# A nanobody on the helical face of a STAS/SEC14 domain-containing protein

A glutamine sat at the centre of the site, its amide able to both donate and accept hydrogen bonds. It belonged to the target, a STAS/SEC14 domain-containing protein from Planctomycetota. All structures and binding outcomes here came from prediction, not measurement.

Target: MASLSGFRPLNVEQLLEAVEQLSPTERQAFQLRLVARQGENDGSSPDEETLIRAALARLPDAAERRLRRLIARSEQGRLTPKELTDYQSLAREAQRIDAARAEALADLARRRRQSVRAVKAAIEHEGRADDA

Starting nanobody: QVKLEESGGGLVQAGGSLRLSCAASERLFFTPQMAWFRQAPGAEREFVAVIFWFDGSTYYADSVKGRFTISRDNAKVTVYLQMNNLKREDTAVYFCAVGYPGRNLLLSDDADYWGQGTQVTVSS

The predicted pose of the binder on its target:
């Protein structure tokens, strides 16, 4: 147990001493991997609650109903310029939510080792209150 | 009212490449999500890749990430799937799917329109 520094060293000096024992080639490899890990950590992996929130996100009901109406109108004929502008704004926002939801569901599926379908079902069930 | 037509399937040796195309009717021009799914014999239809129209962002199943690329031609309502380094487990019927904004095209039952499918067979 003396080598707790192998997981969470307590100070920088112990880390520097360990790195100095590496060969020059090993030090360069270590530095490259450290930079890669720092980039991952700086990306700040979202916590699970944040992913669940993104995975359940939707447009507000009124906005979604309006979007569906505009889609239907566009298939039957032309939208007016005002309707086209409204549609483009709504569709853009909906697609941002769609992309974030896809990424969140995929990340949750990977973390939980479940299919996307199973994860979606699970998080929707959790949203139904059964707080004992 | 929306018609999707896939093409580009065929027989290819492992390690090879194929490019699938999916042409949509001109009325699909308004802001779809477009996706590829595949179904091997005896299996459920599984998600492969999706592209979002407004910003061109993409997402891939882990099994194809790095080997497959979904792309689109904005001048034509057409989506492509470039498949590189093909493996035997990629053998399947590949389907094009479209969803309106708000759909979740990681799931096959949330698509609004489907193509007929194109067979891809990877031999050793």

That glutamine, target Gln95, began with backbone hydrogen bonds to the nanobody's CDR1 and CDR2 loops. Numbering runs sequentially along each chain, without an antibody scheme. All edits were to the nanobody, and the residues it contacted were the target's. Each trial was compared with the working design, the best so far.

## 1. Positions 27, 54 and 106

Tyrosine replaced both Arg27 (CDR1), which grazed target Glu75, and Phe54 (CDR2), which lay against Gln88 and Arg92. Valine replaced Leu106 (CDR3), which touched Ala102 and Val116. Predicted binding was unchanged. Tyr27 found no steady partner and Val106 reached only Ala102. Tyr54 packed on Ala91, Arg92 and Gln95, apparently an adequate substitute ring.

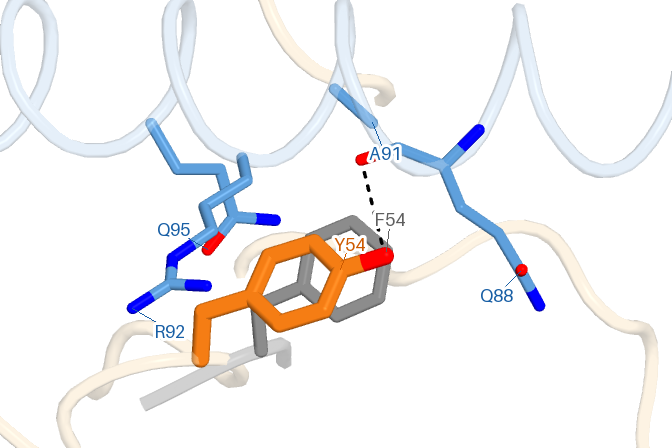
Tyrosine (orange) in place of Phe54 (gray), with target Gln88, Ala91, Arg92 and Gln95 (blue). Only one of the repeated predictions is pictured each time, with dashes for its possible hydrogen bonds; the text counts only contacts that most of the models share.

## 2. Positions 54 and 107

Tyrosine in place of Phe54 returned, with phenylalanine in place of Leu107 (CDR3), which rested on target Val116, Arg117 and Lys120. The pair ranked about level. Phe107 added Leu105 and Tyr54 hydrogen-bonded to Arg96, but nanobody Thr31 lost Tyr87, so gains and losses may have cancelled.

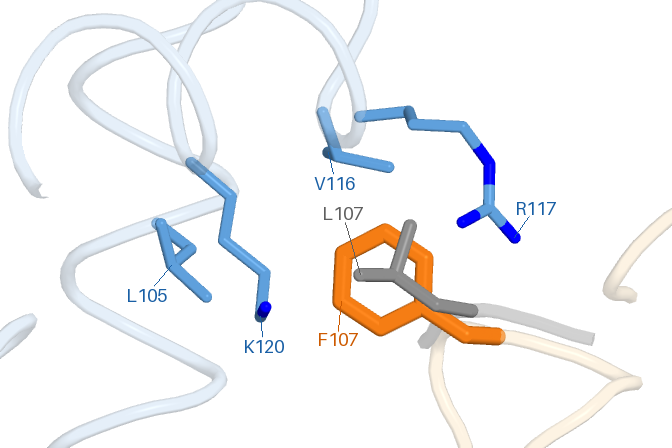
Phenylalanine in place of Leu107, with target Leu105, Val116, Arg117 and Lys120.

## 3. Positions 54 and 106

Leucine replaced Phe54, beside target Gln88 and Arg92, and phenylalanine replaced Leu106, beside Ala102 and Val116. The variant underperformed in silico. Phe106 gained no partners, Leu54 missed Gln88, and nanobody Thr31 lost Tyr87 and Gln95. A flat ring at 54 may suit Arg92 better, though neither edit was isolated.

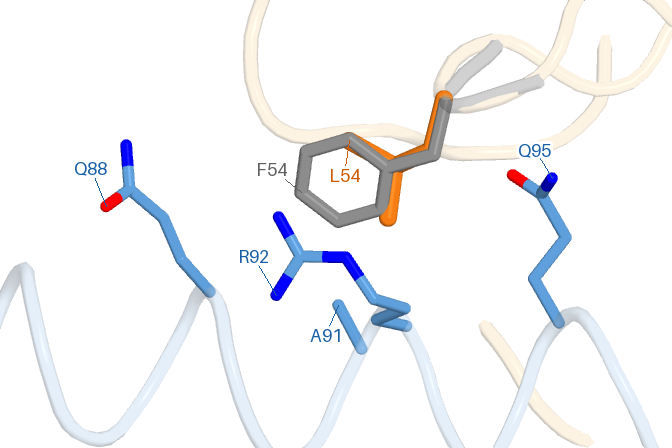
Leucine in place of Phe54, with target Gln88, Ala91, Arg92 and Gln95.

## 4. Positions 52 and 101

Serine replaced Phe52 (CDR2), which covered target Asp98 and Ala99, and valine replaced Pro101 (CDR3), which met Ala91 and Gln95. Predicted binding was greatly reduced, and the complex could not be modelled reliably. Losing either the ring's bulk or proline's backbone constraint could have been responsible.

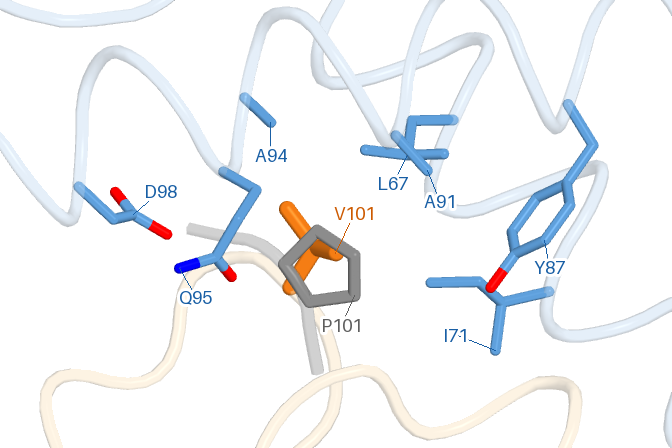
Valine in place of Pro101, with target Ala91, Gln95 and their neighbours.

## 5. Positions 27, 30 and 106

Aspartate replaced Arg27, near target Glu75, and glycine replaced Phe30 (CDR1), which packed on Ser74 and Tyr87. Phenylalanine again replaced Leu106. This ranked far lower. Asp27 had no lasting contact and Gly30 only brushed Tyr87. Although Phe106 added Leu105, stripping hydrophobic cover from Tyr87 probably cost more.

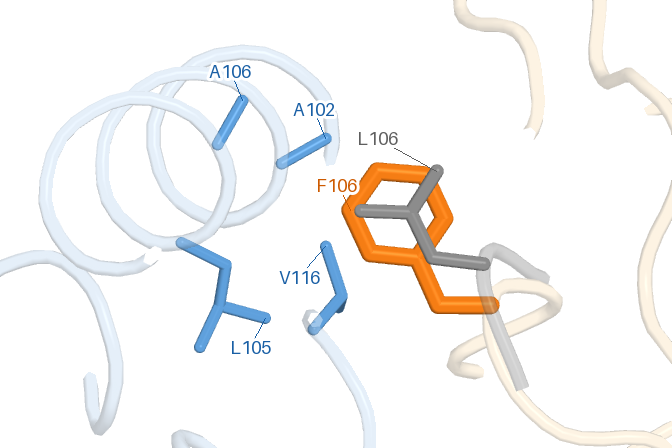
Phenylalanine in place of Leu106, with target Ala102, Leu105, Ala106 and Val116.

## 6. Positions 52, 101 and 109

Leucine replaced Phe52 and arginine replaced Pro101, both on the target's Gln95 helix. Serine replaced Asp109 (CDR3), the salt-bridge partner of target Arg117. The set was expected to hurt badly. No dependable placement emerged, leaving the lost ring, proline and charge all as possible causes.

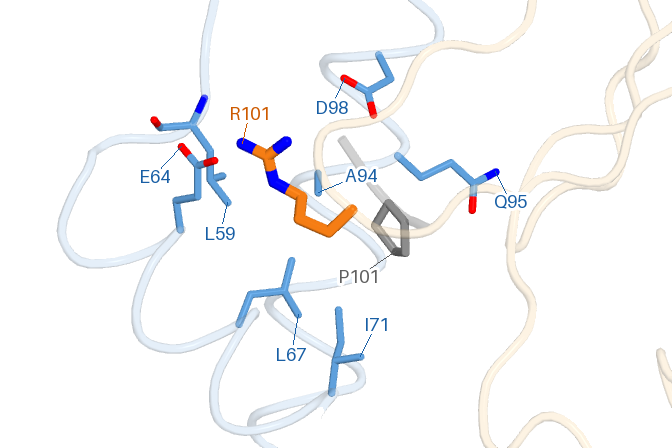
Arginine in place of Pro101, with target Leu67, Ile71, Ala94 and Gln95 among others.

## 7. Positions 31 and 59

Asparagine replaced Thr31 (CDR1), which contacted target Tyr87, Ala91 and Gln95. Arginine replaced Tyr59 (CDR2), which packed on Ala106 and hydrogen-bonded to Arg110. Predicted binding improved, and this became the working design. Asn31 kept only the backbone bond to Gln95, while Arg59 formed a salt bridge with Glu103. That charge pairing was the likelier source of the gain.

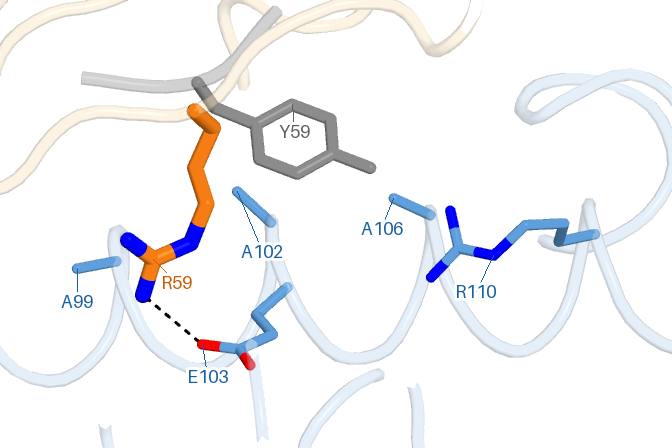
Arginine in place of Tyr59, with target Ala99, Ala102, Glu103, Ala106 and Arg110.

## 8. Positions 31, 52 and 107

Tryptophan replaced Asn31, bonded to target Gln95; tyrosine replaced Phe52, over Asp98 and Ala99; and phenylalanine replaced Leu107, on Val116, Arg117 and Lys120. The variant outperformed the working design in silico, and all three edits were carried forward. Trp31 had no steady contact, Tyr52 lay on Gln95 and Ala99, Phe107 added Leu105, and nanobody Phe30 reached Leu84. Broader packing may have helped, but Phe107 had brought no net gain in trial 2.

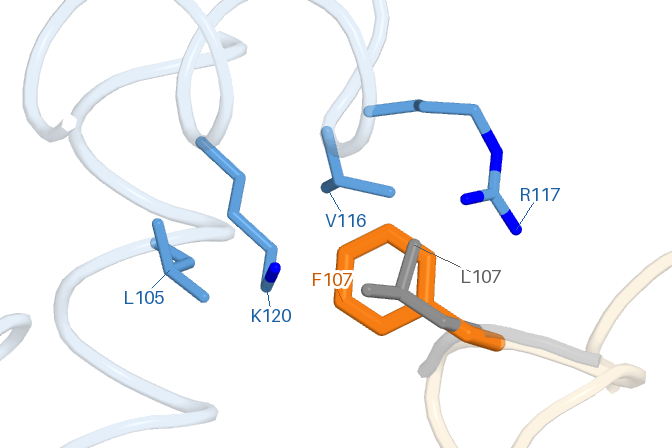
Phenylalanine in place of Leu107, with target Leu105, Val116, Arg117 and Lys120.

## 9. Positions 101 and 107

Leucine replaced both Pro101, now against target Leu67 and Ala91, and Phe107, on the patch around Val116. Predicted binding fell sharply. Leu101 added Ala94 and Gln95, but Leu107 lost Leu105 and nanobody Phe30 lost Leu84. Since Leu107 had served earlier, losing proline's hold on loop shape seemed the likelier cause.

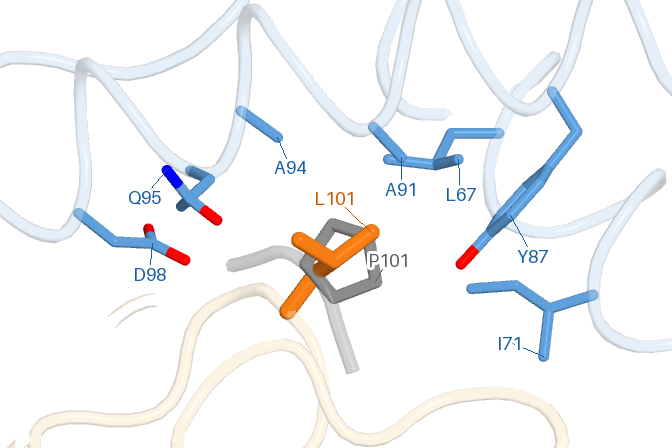
Leucine in place of Pro101, with target Leu67, Ala91, Ala94 and Gln95 among others.

## 10. Positions 30 and 102

Leucine replaced Phe30, which spanned target Ser74, Leu84 and Tyr87. Glutamine replaced Gly102 (CDR3), whose backbone bonded to Asp98 and Arg101. The ranking held roughly steady. Leu30 retained only Tyr87, while Gln102 preserved both bonds and reached Leu59 and Glu64, perhaps compensating.

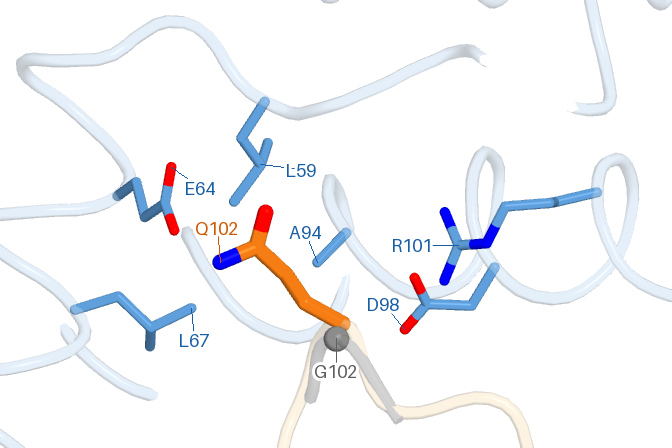
Glutamine in place of Gly102, with target Leu59, Glu64, Asp98 and Arg101 among others.

## 11. Positions 102 and 104

Aspartate replaced Gly102, bonded to target Asp98 and Arg101, and valine replaced Asn104 (CDR3), which skimmed Ala102 and Leu105. The pair ranked much lower. Asp102 paired with Arg68 but lost both backbone bonds and sat near the like charge of Glu64. Val104 took up Asp98, which nanobody Gln33 lost. Repulsion may have disturbed the loop.

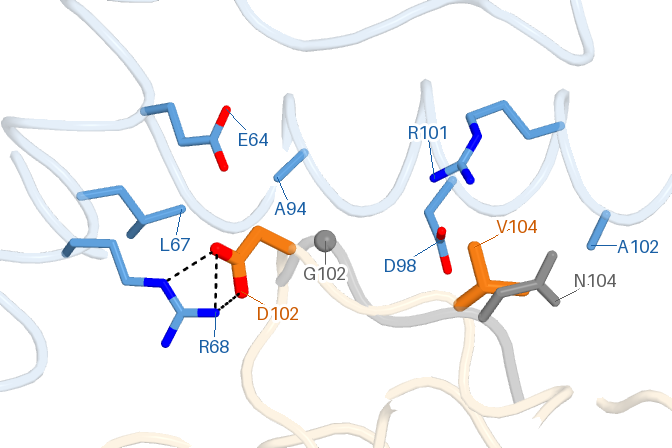
Aspartate and valine in place of Gly102 and Asn104, with target Glu64, Arg68, Asp98 and their neighbours.

## 12. Positions 55 and 106

Alanine replaced Asp55 (CDR2), hydrogen-bonded to target Gln95, and arginine replaced Leu106, on Ala102. Predicted binding was reduced. Arg106 made a salt bridge with Glu103, but Ala55 could not keep the hydrogen bond. With nanobody Arg59 already serving Glu103, a second arginine probably offered little.

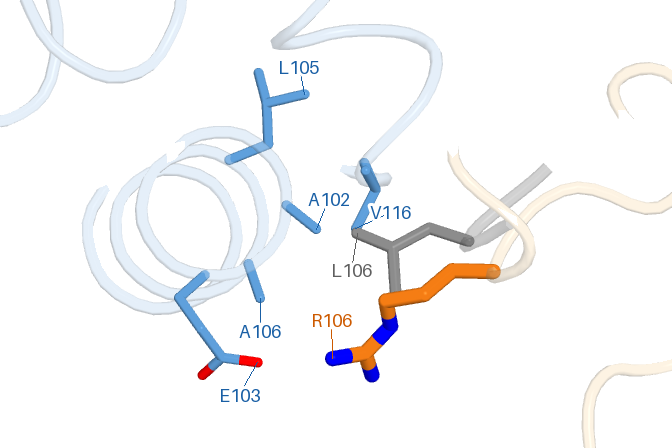
Arginine in place of Leu106, with target Ala102, Glu103, Leu105, Ala106 and Val116.

## 13. Positions 52 and 55

Asparagine replaced both Tyr52, on target Gln95 and Ala99, and Asp55, bonded to Gln95. The variant underperformed heavily in silico. Asn52 lost Ala99 and Asn55 scarcely reached Gln95. Nanobody Trp53 and Arg59 also lost their links to Gln95 and Glu103, suggesting that CDR2 had loosened as a whole.

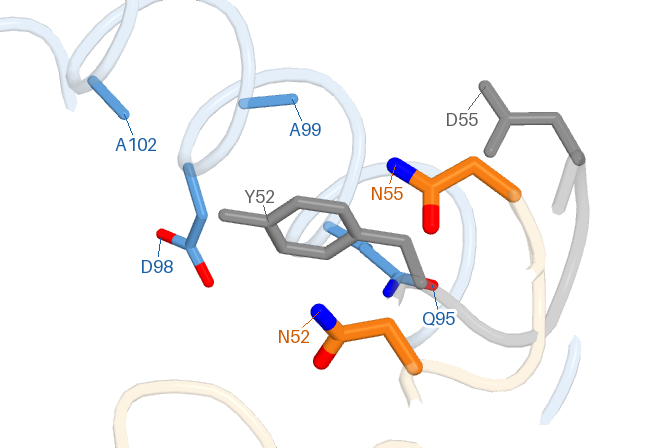
Asparagine in place of Tyr52 and Asp55, with target Gln95, Asp98, Ala99 and Ala102.

## 14. Positions 102 and 104

Alanine replaced Gly102, anchored to target Asp98 and Arg101, and serine replaced the lightly engaged Asn104. These edits were expected to hurt severely. The nanobody shifted: Ala102 touched Glu64, Ser104 took over Asp98 and Arg101, and CDR2 lost its backbone bonds to Gln95. Size alone could not explain this, since glutamine had fitted at 102.

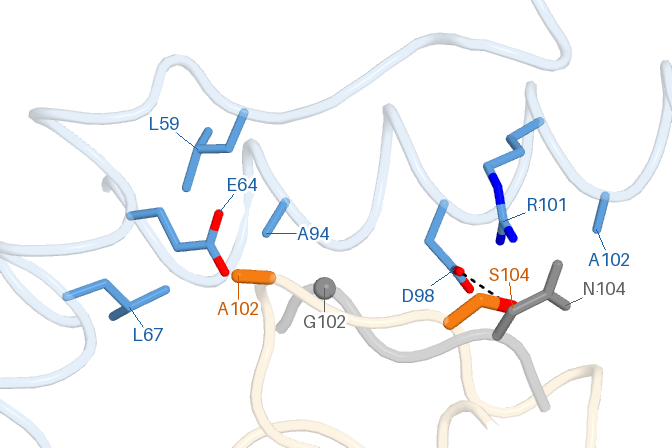
Alanine and serine in place of Gly102 and Asn104, with target Glu64, Asp98, Arg101 and their neighbours.

## 15. Positions 54 and 102

Leucine replaced Phe54, which lay on target Ala91, Arg92 and Gln95, and lysine replaced Gly102, bonded to Asp98 and Arg101. The result ranked far lower. Without a trustworthy model of the complex, there were no contacts to explain why.

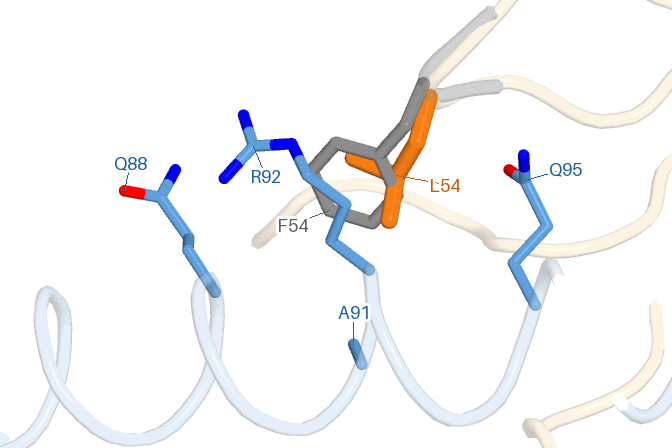
Leucine in place of Phe54, laid onto the working design's pose, with target Gln88, Ala91, Arg92 and Gln95.

## The final design and the target's preferences

The best design came from trial 8. Carrying Trp31, Tyr52, Arg59 and Phe107, it ranked higher than the start and had a confidently predicted interface.

Final nanobody: QVKLEESGGGLVQAGGSLRLSCAASERLFFWPQMAWFRQAPGAEREFVAVIYWFDGSTRYADSVKGRFTISRDNAKVTVYLQMNNLKREDTAVYFCAVGYPGRNLLFSDDADYWGQGTQVTVSS

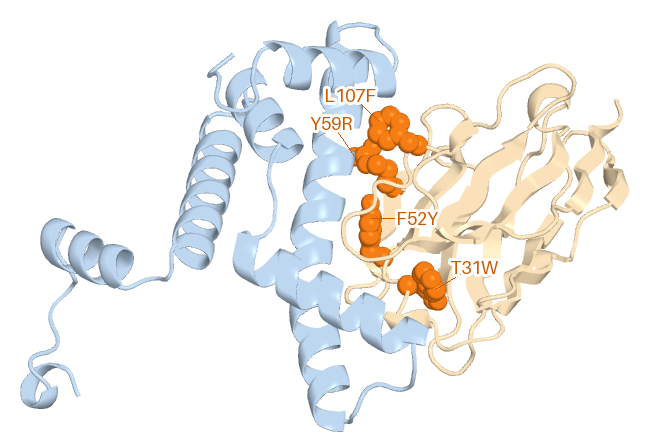
The final complex, target pale blue and nanobody pale orange, with side chains that differ from the start as orange spheres.

The predictions favored surrounding target Gln95 with aromatic rings at nanobody positions 52 and 54, backbone bonds from Trp53 and Phe54, and a hydrogen bond from Asp55. In CDR3 they favored Pro101, and glycine or glutamine at 102 with its backbone bonded to target Asp98 and Arg101. The flanks suited hydrophobic side chains, at 30 against target Tyr87 and at 107 against Val116. Nanobody Arg59, Asp62 and Asp109 complemented target Glu103, Arg110 and Arg117, respectively.

Although edits always came in combination, the predictions argued against removing the CDR2 rings, Asp55 or Pro101, against glycine at 30, against phenylalanine or arginine at 106, and against alanine or a charge at 102. They did not favor new contacts that came at the expense of the central hydrogen bonds.